# Designing an antibody Fv against ribosomal protein L14e

The target is archaeal 50S ribosomal protein L14e: MLVEPGRVCIKKFGRDAGSMAVITSVGKDGYVNIVTSKRQKERKCNTKHLEFINETVDPKNKDQVNKILGISAQAPKHK

The starting Fv, with heavy (HC) and light (LC) chains each numbered sequentially: VH: EVKLVESGGGLVKPGGSLKLSCTASGITFRFNYMSWVRQIPEKRLEWVASIQVNGNTNYPDSVKGRFTISRDNVRNILYLQMSSLRSEDTALYYCARGYYFDYWGQGTLVTVSS VL: DIVMTQAAFSNPVTLGTSASISCRSTKSVEDDDGEQDLYWYLQKPGQSPQLLIYQGSTRASGVPDRFSSSGSGTDFTLRISRVEAEDVGVYYCAQGFYPPITFGGGTKLEIK

In silico complex, binder last:
């Protein structure tokens, strides 16, 4: 599976271990930038710390990214 | 629309067991961090179990060894197996989605009483 | 465990005025990025909790901007400007930085 923007992953180590992640950009020397289910701020991550999933999203489509990360774009609806 | 519906609550004697279910719709369930949170009537909220996307589980000391969270990613069902129940486990049990608990079900009541 | 402390009741407020609800943690909930792993929930009478604020100060989608949260480290305040009747309920803070995830005891907002 390609190391590419929009690649869906699971974070293996660190504070966000076990969360879904999406690659936002590819850097140098085995590093990428990601956003995770827990933290939407872009962070640098070693690709060895990611489990790659055979699924991609458009990294510029906020709705697709939020859906795959399990984050609501809206508050819970009134009942 | 995201919908979480808990079931399986009821009356049980101390030392007994009960299995709760939460059916999820409107989400890609297998990619979601999921939790059980309980509320002692008119009192505080207490987290009791979480299961991560990779299958890792976490519990507070108050329930560790007695409660087991699990999931069926085919049927989109979250489970809580409770055993060795005590009176202090009496609570309304909520299913909650994500690290922010941005969706909650309506809860299922568990009463542990003689 | 991190203990989150809230007073059980706010001072009763007049509709249209401001209310403040305090929350204190026994340890800092600031993460490596300087973000506060602090959350606020509202439980209206007879309802499940609903998310108001996450990551310290970010409003959940659809939450009015008259709700705001400030503070850092161990001391946090939820401010509700122009309190409305629909704001009645119990407000919980919670931290997710240190396992186990813990909630405050809740603060009941009362209207005069």
């Amino acid at each position: 599976m390609l190391v590419e923007p929009g690649r869906v992953c699971i974070k293996k180590f660190g504070r966000d271990a076990g969360s879904m992640a999406v690659i936002t950009s590819v850097g140098k020397d085995g590093y990428v930038n990601i956003v995770t289910s827990k933290r939407q701020k872009e962070r640098k991550c070693n690709t060895k710390h990611l489990e790659f999933i055979n699924e991609t999203v458009d990294p510029k489509n906020k709705d697709q990214v939020n859906k795959i990360l399990g984050i609501s774009a809206q508050a819970p609806k009134h009942k | 629309e995201v919908k979480l519906v808990e079931s399986g609550g009821g009356l049980v004697k101390p030392g007994g067991s009960l299995k709760l279910s939460c059916t999820a719709s409107g989400i890609t369930f297998r990619f979601n961090y999921m939790s059980w949170v309980r509320q002692i009537p008119e009192k505080r909220l207490e987290w009791v179990a979480s299961i991560q996307v990779n299958g890792n589980t976490n519990y507070p000391d108050s329930v560790k060894g007695r409660f087991t969270i699990s999931r069926d990613n085919v049927r989109n069902i979250l489970y809580l197996q409770m055993s060795s129940l005590r009176s202090e486990d009496t609570a309304l049990y909520y299913c909650a989605r994500g690290y922010y608990f941005d969706y909650w079900g309506q809860g299922t009541l568990v009463t542990v009483s003689s | 465990d991190i203990v989150m402390t809230q007073a059980a009741f706010s001072n009763p407020v007049t509709l249209g005025t401001s209310a403040s609800i305090s929350c204190r943690s026994t340890k800092s909930v600031e993460d490596d990025d300087g973000e506060q792993d602090l959350y606020w929930y509202l439980q209206k009478p007879g309802q499940s909790p609903q998310l108001l604020i996450y990551q310290g100060s970010t409003r959940a989608s659809g939450v009015p901007d008259r709700f705001s949260s400030s503070g850092s480290g161990t001391d946090f305040t939820l401010r509700i400007s122009r309190v409305e009747a629909e704001d009645v309920g119990v407000y919980y803070c919670a931290q997710g930085f240190y396992p186990p995830i813990t909630f405050g005891g809740g603060t009941k907002l009362e209207i005069k």

None of these binders has been made or assayed, so all structures and outcomes are predictions.

## The light chain loops and the end of CDR-H3

What does HC Y103→K + LC S61→R, in CDR-H3 and CDR-L2, do to the starting design?

The pair is predicted to be harmless but no improvement, so the start remains the running best. HC 103 only grazes target S72 either way. The longer LC R61 rests against target Q74, and HC D102 against target S72, without evident benefit.

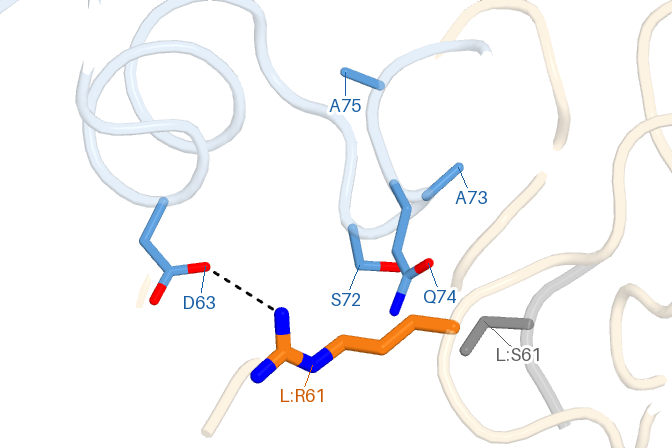
LC S61→R near target S72, A73 and Q74, with the old side chain gray, the new one orange and target residues blue. Only one of the repeated predictions is pictured each time, with dashes for its possible hydrogen bonds; the description keeps to bonds found in a majority of the models.

How does LC D33→S + D37→Q in CDR-L1 fare?

It ranks worse. The aspartates form salt bridges with target R43 and R15, respectively, and without them the model cannot place the binder reliably. This basic patch probably needs negative charge opposite it.

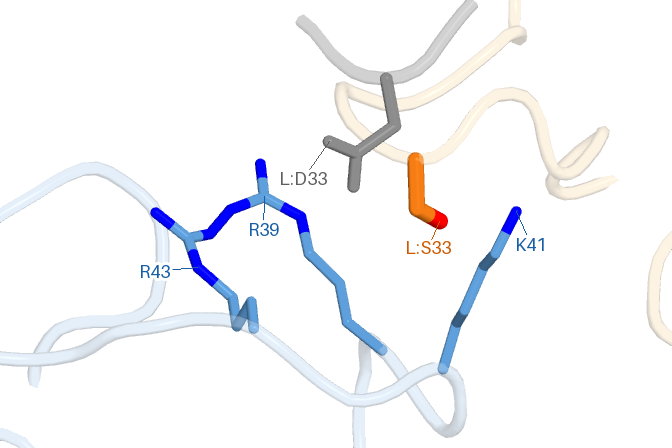
LC D33→S beside target R39, K41 and R43.

## CDR-H3 and CDR-L1

What follows from HC Y99→R alone, in CDR-H3?

This mutation is computed to be unfavorable. Tyrosine lies against target S19, S37 and K38, whereas arginine yields no dependable pose. Losing the ring and bringing positive charge near a lysine are both plausible causes.

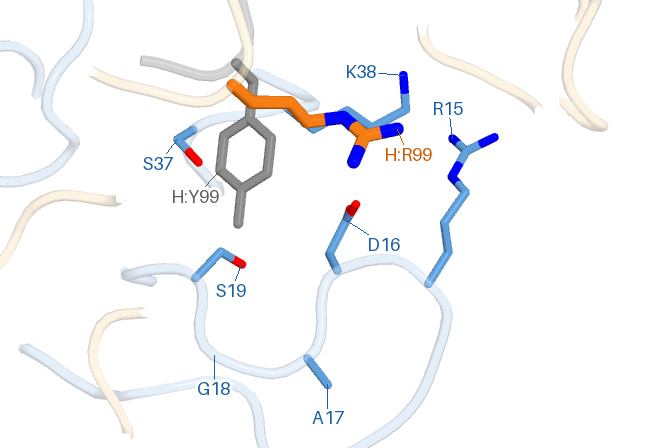
HC Y99→R near target S19, S37 and K38.

And HC Y99→H + LC D32→E?

This candidate ranks better and becomes the running best. Histidine keeps a ring against target S37 and K38 and hydrogen-bonds to S37. One carbon longer than aspartate, LC E32 turns glancing contact into salt bridges with target R15, R39 and R43. HC V53 also gains a backbone hydrogen bond with target G18. Either mutation could account for the improvement.

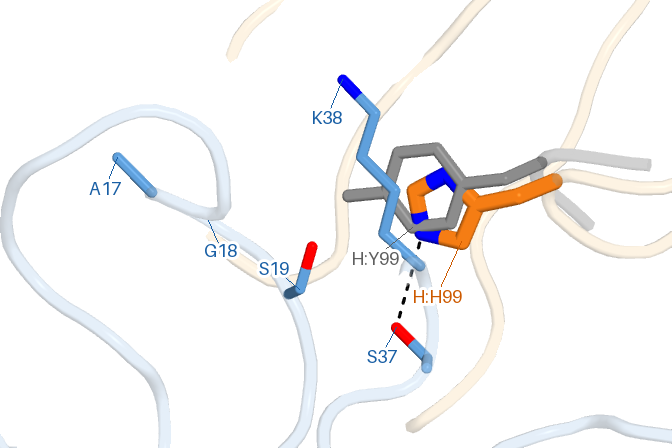
HC Y99→H with target S19, S37 and K38.

## CDR-H1 and its neighbors

What is the effect of HC F31→E in CDR-H1?

It is predicted to be very harmful. Phenylalanine nestles among target M20, I53, E55 and I68, while the glutamate variant has no reliable placement. An acid presumably suits neither the hydrophobic side chains nor the nearby negative charge.

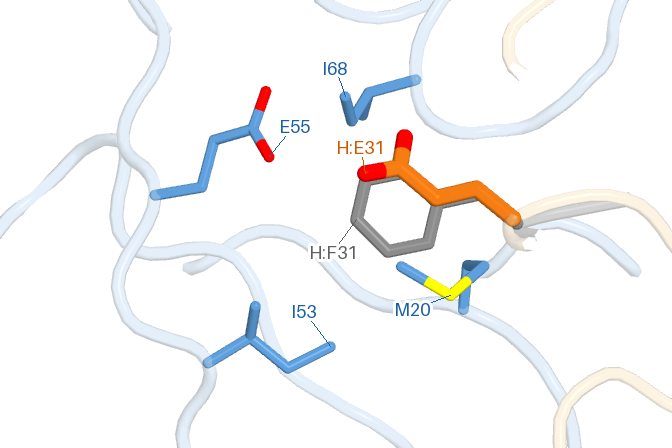
HC F31→E, overlaid on the earlier pose, with target M20, I53, E55 and I68.

What about HC F31→P + LC Y54→M, the latter in the framework?

The candidate ranks far worse, and its pose is uncertain. Proline probably cannot cover the same hydrophobic patch and may distort the loop. LC Y54 only brushes target Q40 and I71, but its replacement could contribute.

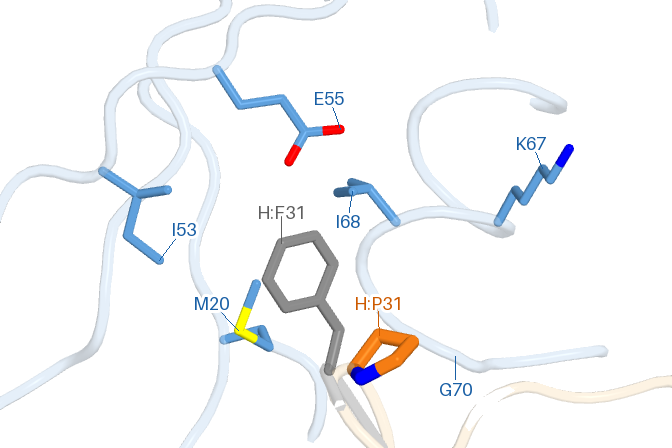
HC F31→P near target M20, I53 and I68.

How does HC T28→I + Q52→H, spanning CDR-H1 and CDR-H2, compare?

It is more likely to bind, by the model, and both mutations are kept. HC T28 has no lasting contact, whereas isoleucine leans on target K67, perhaps using the lysine's hydrocarbon stem. Contact with target G18 loosens at HC 52 and is lost at HC V53 and N54. That suggests the isoleucine supplies the gain, though it is never tried alone.

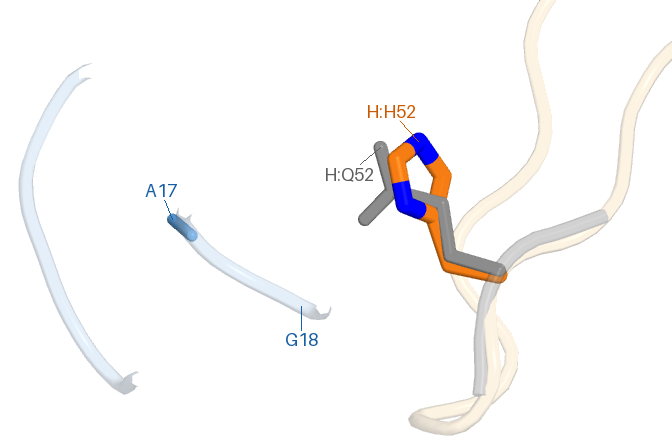
HC Q52→H beside target A17 and G18.

## CDR-H3 and the surrounding loops

What comes of HC Y33→K + H99→Y + LC E35→V + Q36→N, in CDR-H1, CDR-H3 and CDR-L1?

The set is computed to be favorable and is carried forward. The restored tyrosine lies against target S19, S37 and K38, giving up histidine's hydrogen bonds, and the other new residues make no persistent contact. HC V53 and N54 regain target G18, while LC D31 loses a salt bridge with target R39. These mixed changes do not clearly explain the gain.

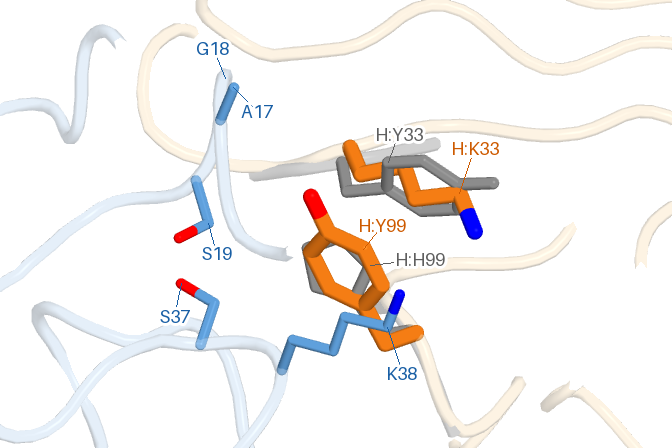
HC H99→Y + Y33→K with target G18, S19, S37 and K38.

Where does HC N54→L + Y100→L, in CDR-H2 and CDR-H3, rank?

It ranks worse than the running best. HC L100 still meets target I71 but loses tyrosine's hydrogen bonds to target Q40 and the K38 backbone, along with its packing against Q40. HC 54 shifts from target G18 to I10, and HC V53 loses its backbone bond. A new hydrogen bond from LC Q55 to target Q40 apparently cannot compensate.

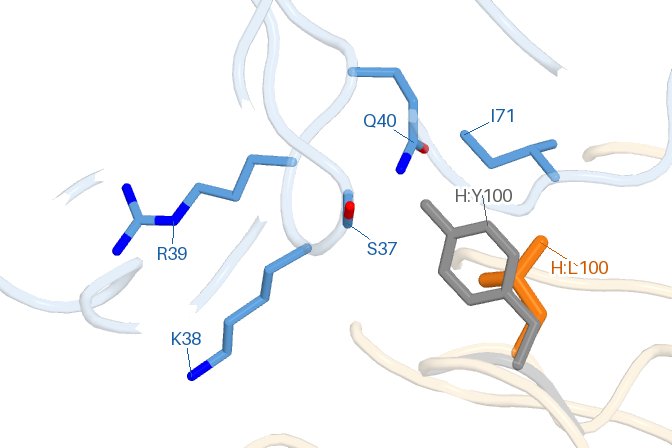
HC Y100→L near target K38, Q40 and I71.

What happens with HC Y100→Q + LC D31→S, the latter in CDR-L1?

By the model, this candidate is far less likely to bind. No trustworthy pose emerges. The mutations remove a ring lying against target Q40 and I71 and a salt bridge with target R15, and either loss could matter.

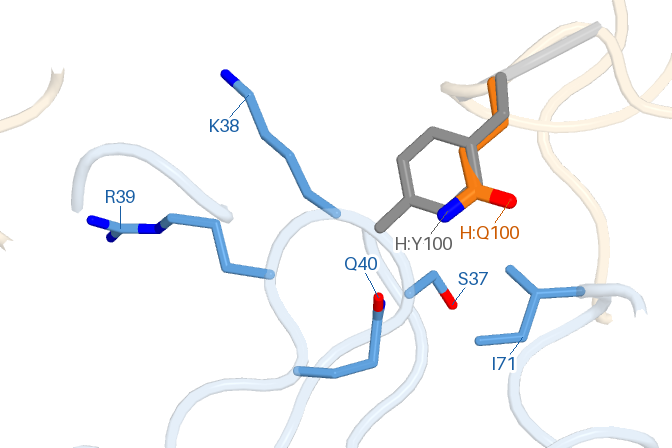
HC Y100→Q, overlaid on the earlier pose, with target K38, Q40 and I71.

How does the model judge HC V53→E + LC D31→Q, in CDR-H2 and CDR-L1?

The pair is computed to be strongly unfavorable. Glutamate hydrogen-bonds to target S37 and the M20 backbone but forfeits valine's contact with target I10 and backbone bond with G18. LC 31 and LC E32 both lose salt bridges with target R15. The new polar bonds may not repay those losses and the cost of placing charge on a hydrophobic surface.

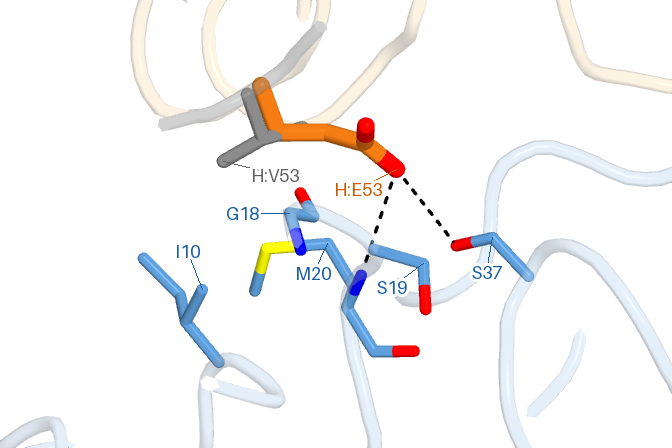
HC V53→E among target I10, G18, M20 and S37.

What does HC T57→I + Y100→F, in CDR-H2 and CDR-H3, do?

It is predicted to be helpful and gives the new running best. HC 57 has no stable contact before or after. Phenylalanine keeps the packing against target Q40 and I71 without tyrosine's hydrogen bonds. Together with the leucine and glutamine candidates, this suggests that the ring matters more than the hydroxyl, although each carries a second mutation.

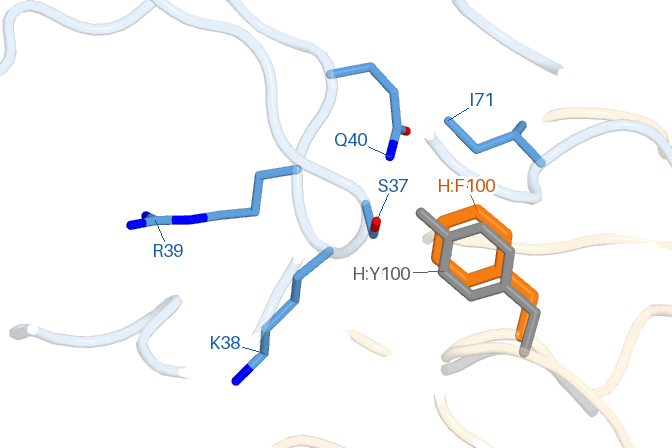
HC Y100→F beside target Q40 and I71.

What results from HC N54→Y + Y99→W + D102→L + LC S61→Q, across CDR-H2, CDR-H3 and CDR-L2?

This candidate ranks far worse. HC Y54 reaches target I10, K12 and E51, HC W99 adds target D16 and a hydrogen bond to S19, and HC L102 settles against target I71 and S72. LC 61 loses its hydrogen bond to the target A73 backbone. The contacts hardly explain so large a drop, though the added bulk may strain the fit.

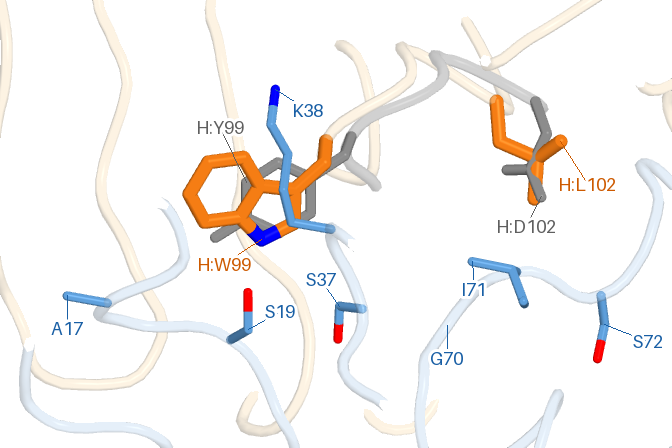
HC Y99→W + D102→L with target S19, K38, I71 and S72.

## CDR-L2 and the base of CDR-H3

How does LC S61→Y fare on its own?

It ranks better and is kept. Serine's hydrogen bond to the target A73 backbone gives way to light contact with target S72, A73 and Q74. The gain belongs to this mutation, but such faint contacts leave its cause unclear.

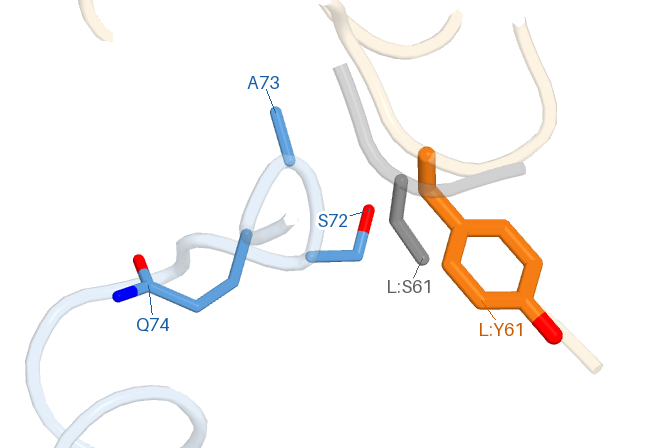
LC S61→Y near target S72, A73 and Q74.

And HC R97→Y + LC Y61→S?

This pair is predicted to be very harmful. HC R97 lies against target G70 and hydrogen-bonds to its backbone, whereas the variant cannot be placed with confidence. Earlier designs dock with LC S61, so losing the arginine is the likelier main cause.

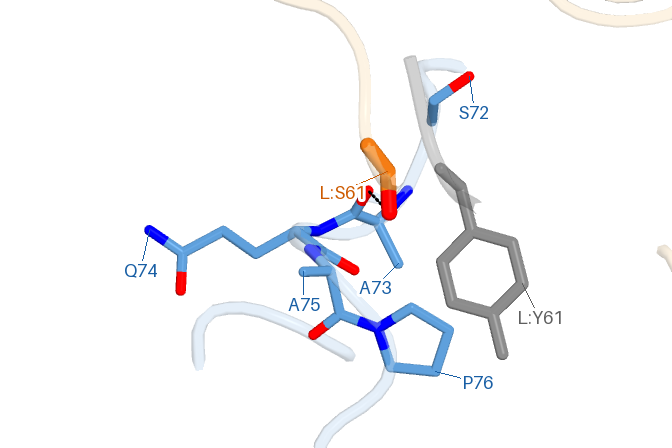
LC Y61→S beside target S72, A73, Q74 and A75.

## The whole interface

The overall best carries HC T28→I + Y33→K + Q52→H + T57→I + Y100→F and LC D32→E + E35→V + Q36→N + S61→Y. It ranks far better than the start, and its interface is predicted with confidence.

Its sequence: VH: EVKLVESGGGLVKPGGSLKLSCTASGIIFRFNKMSWVRQIPEKRLEWVASIHVNGNINYPDSVKGRFTISRDNVRNILYLQMSSLRSEDTALYYCARGYFFDYWGQGTLVTVSS VL: DIVMTQAAFSNPVTLGTSASISCRSTKSVEDEDGVNDLYWYLQKPGQSPQLLIYQGSTRAYGVPDRFSSSGSGTDFTLRISRVEAEDVGVYYCAQGFYPPITFGGGTKLEIK

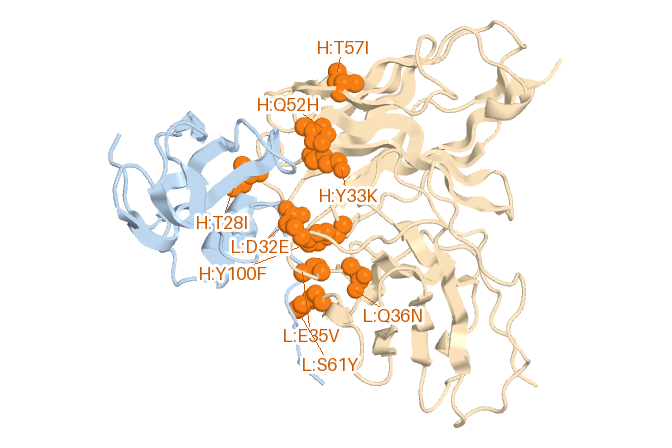
The final complex, with the target pale blue, the binder pale orange and side chains that differ from the start as orange spheres.

The predictions favor hydrophobic side chains at HC 31 and 53, with phenylalanine against target M20, I53 and I68 and valine against target I10 and M20. In CDR-H3 they favor arginine at HC 97 for the target G70 backbone, tyrosine or histidine at HC 99 for target S37 and K38, and an aromatic ring at HC 100 for target Q40 and I71. Acids in CDR-L1, notably LC E32 and D33, complement target R15, R39 and R43. Tyrosine is preferred at LC 61, and possibly isoleucine at HC 28.

They disfavor glutamate at HC 31 and arginine at HC 99. Combined mutations also argue, less directly, against neutralizing the CDR-L1 acids, charging HC 53, removing the ring at HC 100 or enlarging several contact residues at once.